Minibinder edits against replication protein A 14 kDa subunit-like

The target was replication protein A 14 kDa subunit-like, from Deuterostomia.

Target sequence: MAEGQANPRVNASMLPRYEGCLVNLLGKVKSVDQNGTSFVLTSTDNIDIEILLPESLEDSVEGITEVIGSVCPNPRQINCHQYVNHGDIDMDLSLYDEAVKLSHEHEKFFPIMKTNSDNQ

Starting minibinder: NEKEKFKKEMEKIFKKWVKSSAGSEEQKEVVISTLKYFLIYPLKGDLQDDIFEVLEKVLKEFKN

Nothing here was measured: the structures were computed, and every effect on binding reflects a structure prediction model's judgment of the interface.

The first trial made L43->W in the starting design, which served as the template, the best design so far. Predicted affinity decreased sharply. The binder's L43 sat in a loop against target F109 and F110, and with tryptophan there the complex could not be modelled reliably. The larger side chain may not have fitted beside those two rings.

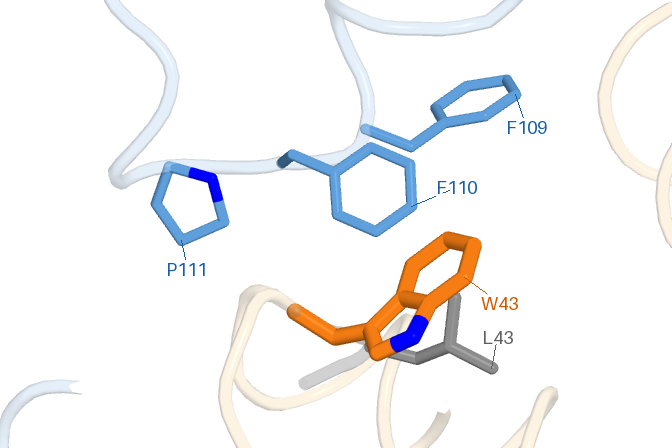
Binder edit L43->W beside target F109, F110 and P111, with the old side chain gray, the new one orange and target residues blue. The close-ups each come from a single predicted structure, whose polar contacts are dashed; the text counts only contacts that most of the models share.

Trial 2 paired E2->S with F6->Y in the binder's first helix and was predicted to bind far worse. E2 had made a hydrogen bond to target H106 and a salt bridge with K108, while binder F6 lay among target L102, H106, F109 and F110. The variant had no dependable placement. Either losing the charge or pushing a hydroxyl into a largely nonpolar site could have been responsible.

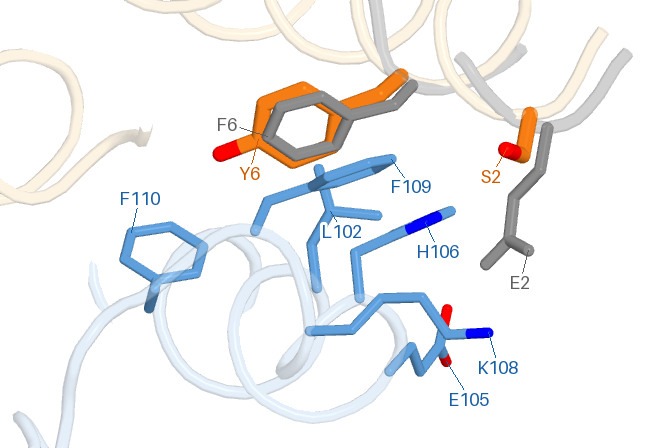
Binder edits F6->Y and E2->S with target L102, H106, K108, F109 and F110.

In the second helix, Y37->T and L39->Q together were predicted to impair binding, and the binder's position became uncertain. Its Y37 had only grazed target R9, whereas L39 rested on target A99. A polar amide would be a poor partner for that alanine's methyl group, though the edits were not tested apart.

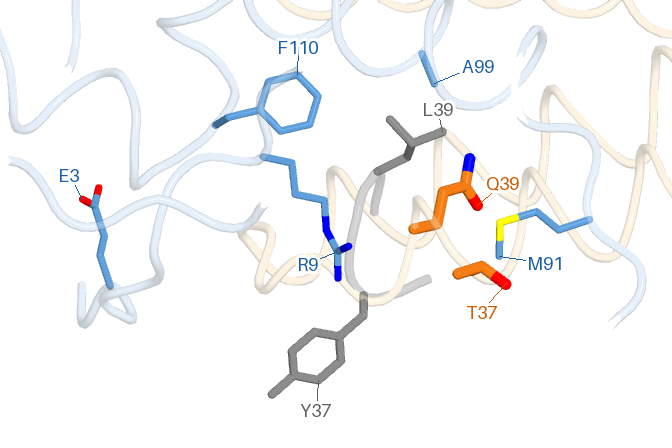
Binder edits L39->Q and Y37->T with target R9, A99 and F110.

Trial 4 combined S21->K with Y37->Q, and computed binding stayed about level. The new lysine reached from a binder loop to form a salt bridge with target D90, where serine had made no lasting contact. Glutamine gave up the tyrosine's faint contact with target R9. Salt bridges exposed to water often yield little, which may have applied here. The starting design remained the template.

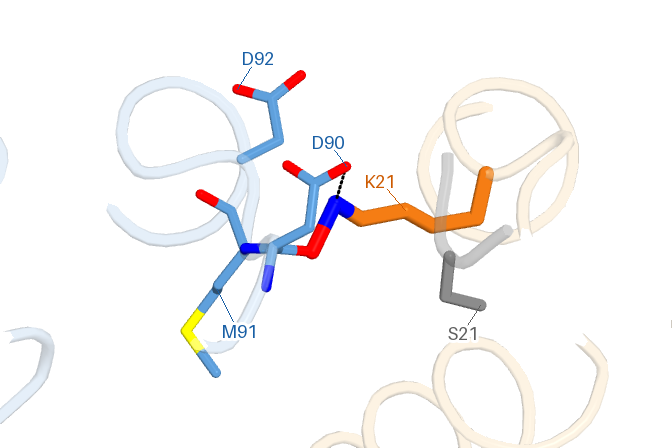
Binder edit S21->K near target D90, M91 and D92.

K3->M and W17->L, both in the first helix, left predicted affinity essentially unchanged and were not kept. Methionine lay against target F109 as lysine had, and leucine preserved the tryptophan's contacts with target L95 and Y96. Some contacts shifted elsewhere, including new hydrogen bonds from the binder's backbone to target R9, but both replacements apparently supplied enough nonpolar surface to stand in for the originals.

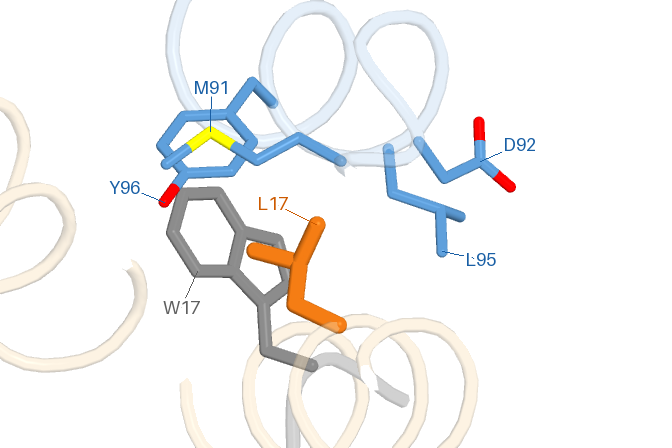
Binder edit W17->L with target M91, D92, L95 and Y96.

Trial 6 placed aromatics in the binder's loops, S20->Y and K44->F, and computed binding went down steeply. S20 had skimmed target D90, D92 and L95. Binder K44 had hydrogen-bonded to the backbone of target K108 and F109 and leaned on P111. No trustworthy complex emerged, so crowding by either ring was only a possible explanation.

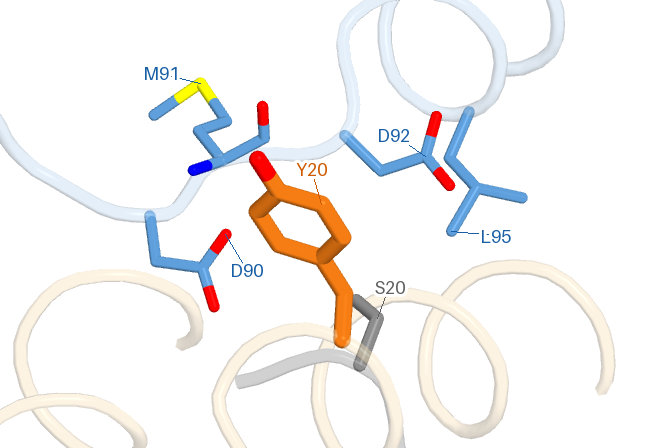
Binder edit S20->Y, overlaid on the template's pose, near target D90, D92 and L95.

The pair F6->W and V30->M was expected to hurt binding badly. Binder F6 had nestled against target L102, H106, F109 and F110, and V30 in the second helix had met target H86 and I89. The model could not place the variant with confidence. As in trial 2, a larger ring at position 6 may have overfilled its site, although the methionine could also have contributed.

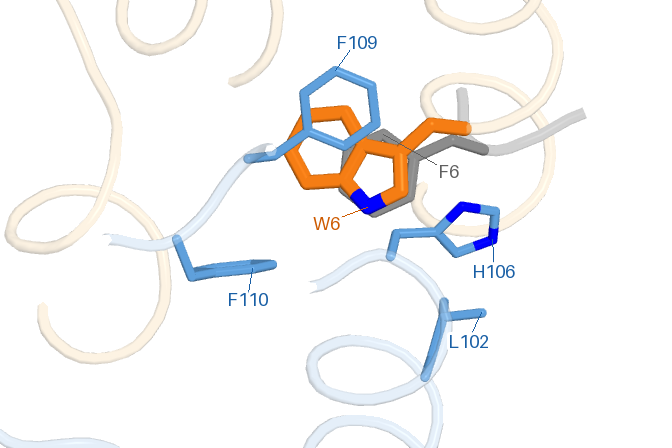
Binder edit F6->W among target L102, H106, F109 and F110.

With F6->T and L43->E, trial 8 was predicted to bind far worse. Both original binder residues had covered target F109 and F110, one from the first helix and one from a loop. Without them no reliable bound arrangement was found. A small polar side chain and a carboxylate were probably poor cover for this aromatic patch. The template was still the starting design.

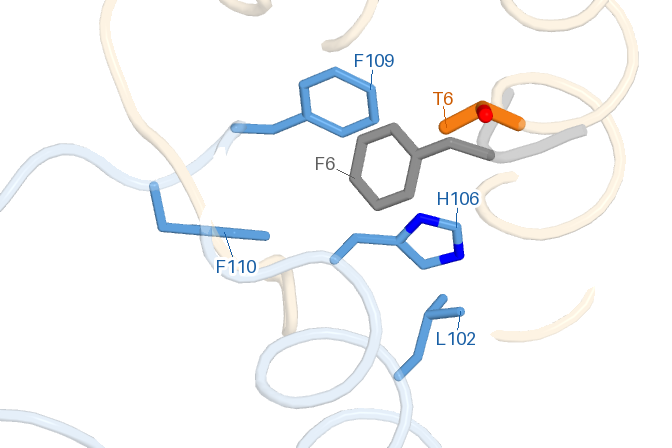
Binder edit F6->T, superimposed on the template's pose, with target L102, H106, F109 and F110.

Trial 9 made the single edit F38->V in the second helix, and predicted affinity increased. Phenylalanine had contacted target R9, Y96, A99 and V100, and valine retained all but R9. Elsewhere, binder W17 gained contacts with target D92 and S94 and a hydrogen bond to E98, while some packing was lost, including that of binder F6 on target L102. The compact valine may have let the binder settle more comfortably along the target helix. This variant became the template.

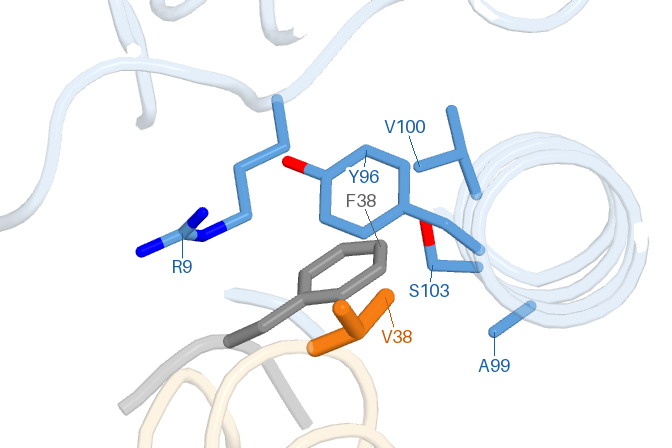
Binder edit F38->V with target R9, Y96, A99 and V100.

K3->L with E9->K, in the first helix, was predicted to impair binding and was dropped. Binder E9 had sat near the like charge of target E105. Lysine turned that into a salt bridge while keeping the contact with target L102 and the hydrogen bond to H106. Leucine at binder position 3, however, scarcely reached target F109. That loss may have mattered, but the contacts did not clearly explain the result.

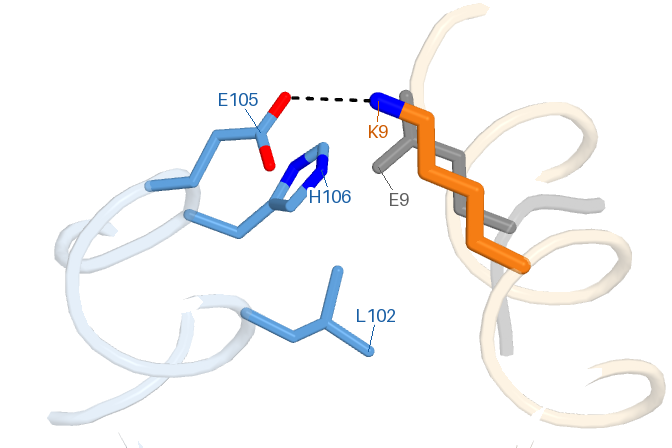
Binder edit E9->K beside target L102, E105 and H106.

Computed binding fell a long way with E9->R and P42->L, and the resulting complex was too uncertain to interpret. The binder's P42 had rested on target F110, and its rigid ring may also have shaped the loop carrying L43 and K44. Arginine could not be cleared either, since both trials with a positive charge at binder position 9 had lowered predicted affinity.

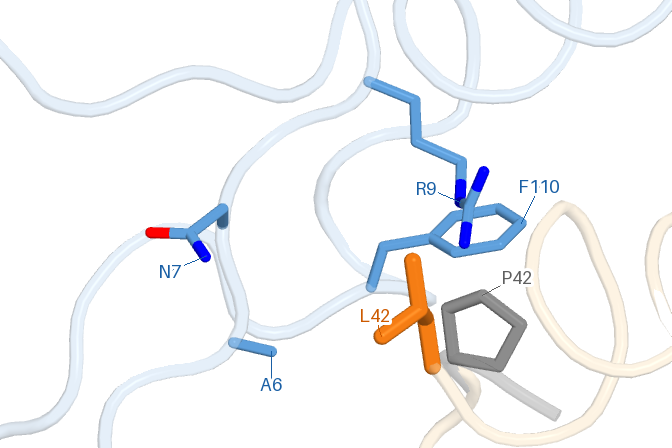
Binder edit P42->L with target A6, N7, R9 and F110.

Trial 12 joined L35->Q in the second helix to K44->L in the following loop, and predicted affinity decreased greatly. Leucine retained the lysine's backbone hydrogen bond with target F109 and its packing on F109 and P111. Binder position 35 stayed in only light contact, with target L95 before and with Y96 and A99 as well afterward, while binder W17 lost the contacts gained in trial 9. The edited residues' own contacts did not account for so large a drop. Glutamine may have disturbed the packing between the binder's helices.

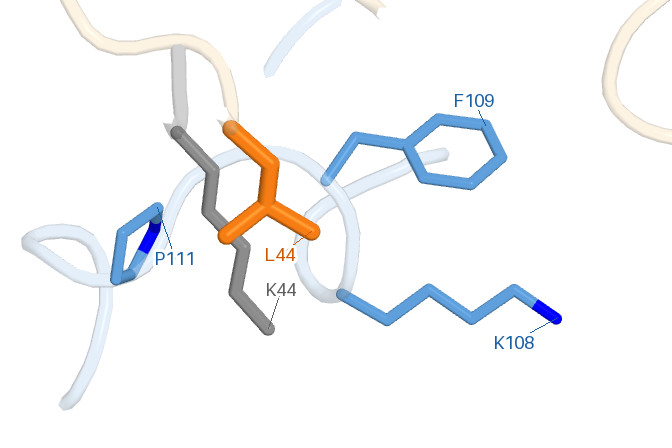
Binder edit K44->L next to target K108, F109 and P111.

Two conservative edits, T34->S and L43->M, were together expected to hurt binding, and the template stood. In the second helix T34 had lain against target L95 and Y96, whereas serine merely brushed M91. In the loop, methionine held on to target F110 but lost F109. Each edit thinned the hydrophobic contact at its site, so either could have been the cause.

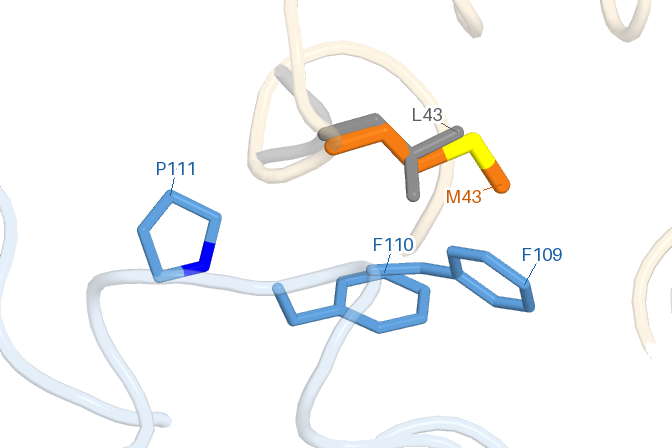
Binder edit L43->M beside target F109, F110 and P111.

Trial 14 introduced K5->I and M10->A in the first helix and was predicted to bind better. Isoleucine lightly touched target H106, where lysine had made no consistent contact, and alanine gave up most of the methionine's contact with target L102. Binder E2 gained a hydrogen bond to target H106 and packing on H106 and F109. Binder E9 lost its own bond to H106 but no longer sat close to the negative charge of target E105. The helix may have reseated slightly, though neither edit could be credited alone. Both joined F38->V in the template.

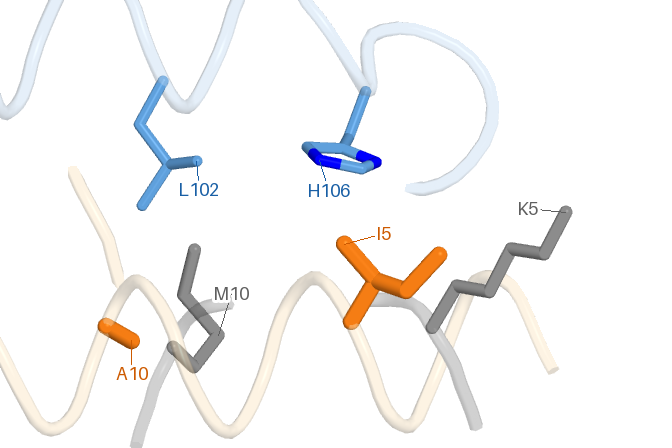
Binder edits M10->A and K5->I with target L102 and H106.

I5->L together with K44->Q made no appreciable difference to computed binding, and neither was carried forward. Leucine made fuller contact with target H106 than isoleucine had. Glutamine kept the backbone hydrogen bond with target F109 and the packing on P111, which suggested that binder position 44 did not strictly need a positive charge.

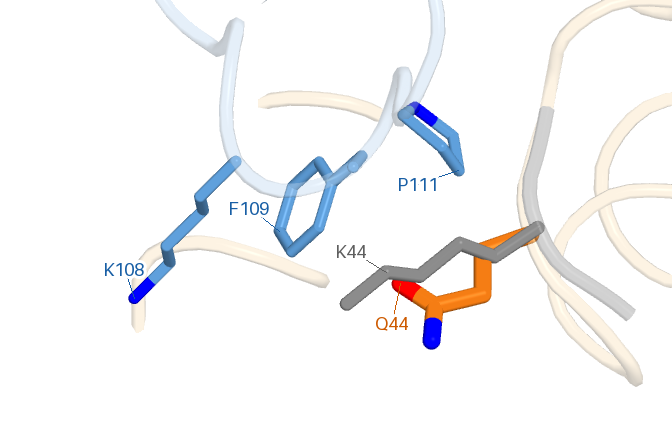
Binder edit K44->Q with target K108, F109 and P111.

Trial 16, L39->S with K44->E, was predicted to impair binding severely. Binder L39 had packed against target A99 and binder K44 against target F109 and P111, and the variant gave no credible complex. Serine removed a hydrophobic side chain, echoing the polar edit in trial 3, and glutamate might have been unsuitable near the target's backbone carbonyls. Their shares could not be separated.

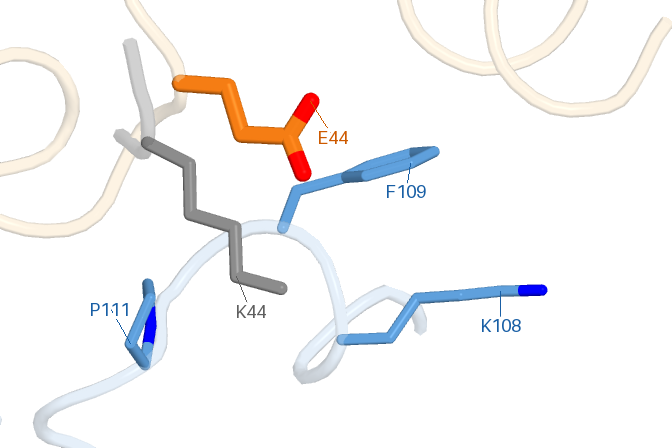
Binder edit K44->E near target K108, F109 and P111.

V30->I and T34->F, a turn apart on the second helix, were predicted to improve binding. Isoleucine met target I89 just as valine had. Threonine had contacted target M91 and Y96 in this template, and phenylalanine kept those while reaching M1, L26, E66 and H86. Binder L35 also gained contact with target L95, and binder Y37 with target M1. The ring appeared to fill unused space between the target's helix and strands, making it the likelier contributor, although it was never tested alone. Both edits were kept.

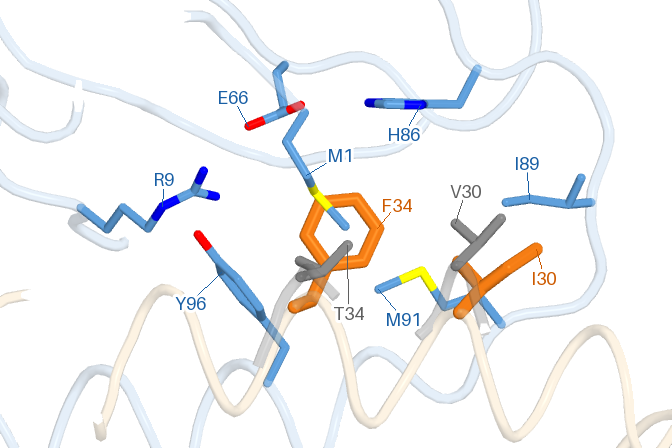
Binder edits T34->F and V30->I with target M1, E66, H86, I89, M91 and Y96.

That variant was the best overall. It carried K5->I, M10->A, V30->I, T34->F and F38->V, had a confidently modelled interface, and was predicted to bind far better than the starting design.

Final minibinder: NEKEIFKKEAEKIFKKWVKSSAGSEEQKEIVISFLKYVLIYPLKGDLQDDIFEVLEKVLKEFKN

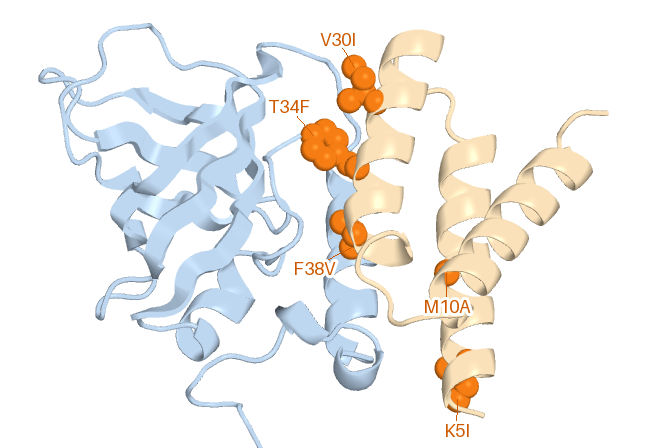
The whole final complex, with the target pale blue, the binder pale orange and side chains that differ from the start as orange spheres.

The predictions favored close hydrophobic cover of target F109 and F110, supplied by phenylalanine at binder position 6, proline at 42 and leucine at 43, with K3 and L47 alongside. Every variant that changed 6, 42 or 43 had lower predicted affinity, although only L43->W was tested alone. Binder position 44 added a backbone hydrogen bond to target F109 and accepted lysine or glutamine. Its phenylalanine, leucine and glutamate variants, each with a second edit, were predicted to bind far worse.

Along the target helix from L95 to L102, the predictions favored aliphatic binder side chains: valine rather than phenylalanine at 38, with I13, L35 and L39 retained. Isoleucine or leucine at binder position 5 suited the area around target H106 when paired with alanine at 10. There appeared to be room for an aromatic ring at binder position 34, reaching target L26, H86, M91 and Y96, with isoleucine at 30 covering target I89. Salt bridges from binder E2 and K16 to target K108 and E98, respectively, accompanied this mostly nonpolar interface.

The predictions argued against larger rings or polar side chains at binder positions 6 and 43 and, less certainly because the edits came in pairs, against polar residues at 35 and 39, tyrosine at 20 or a positive charge at 9. Variants with new salt bridges to target D90 or E105 brought no computed gain, and the favored designs were those that adjusted the size and shape of nonpolar side chains.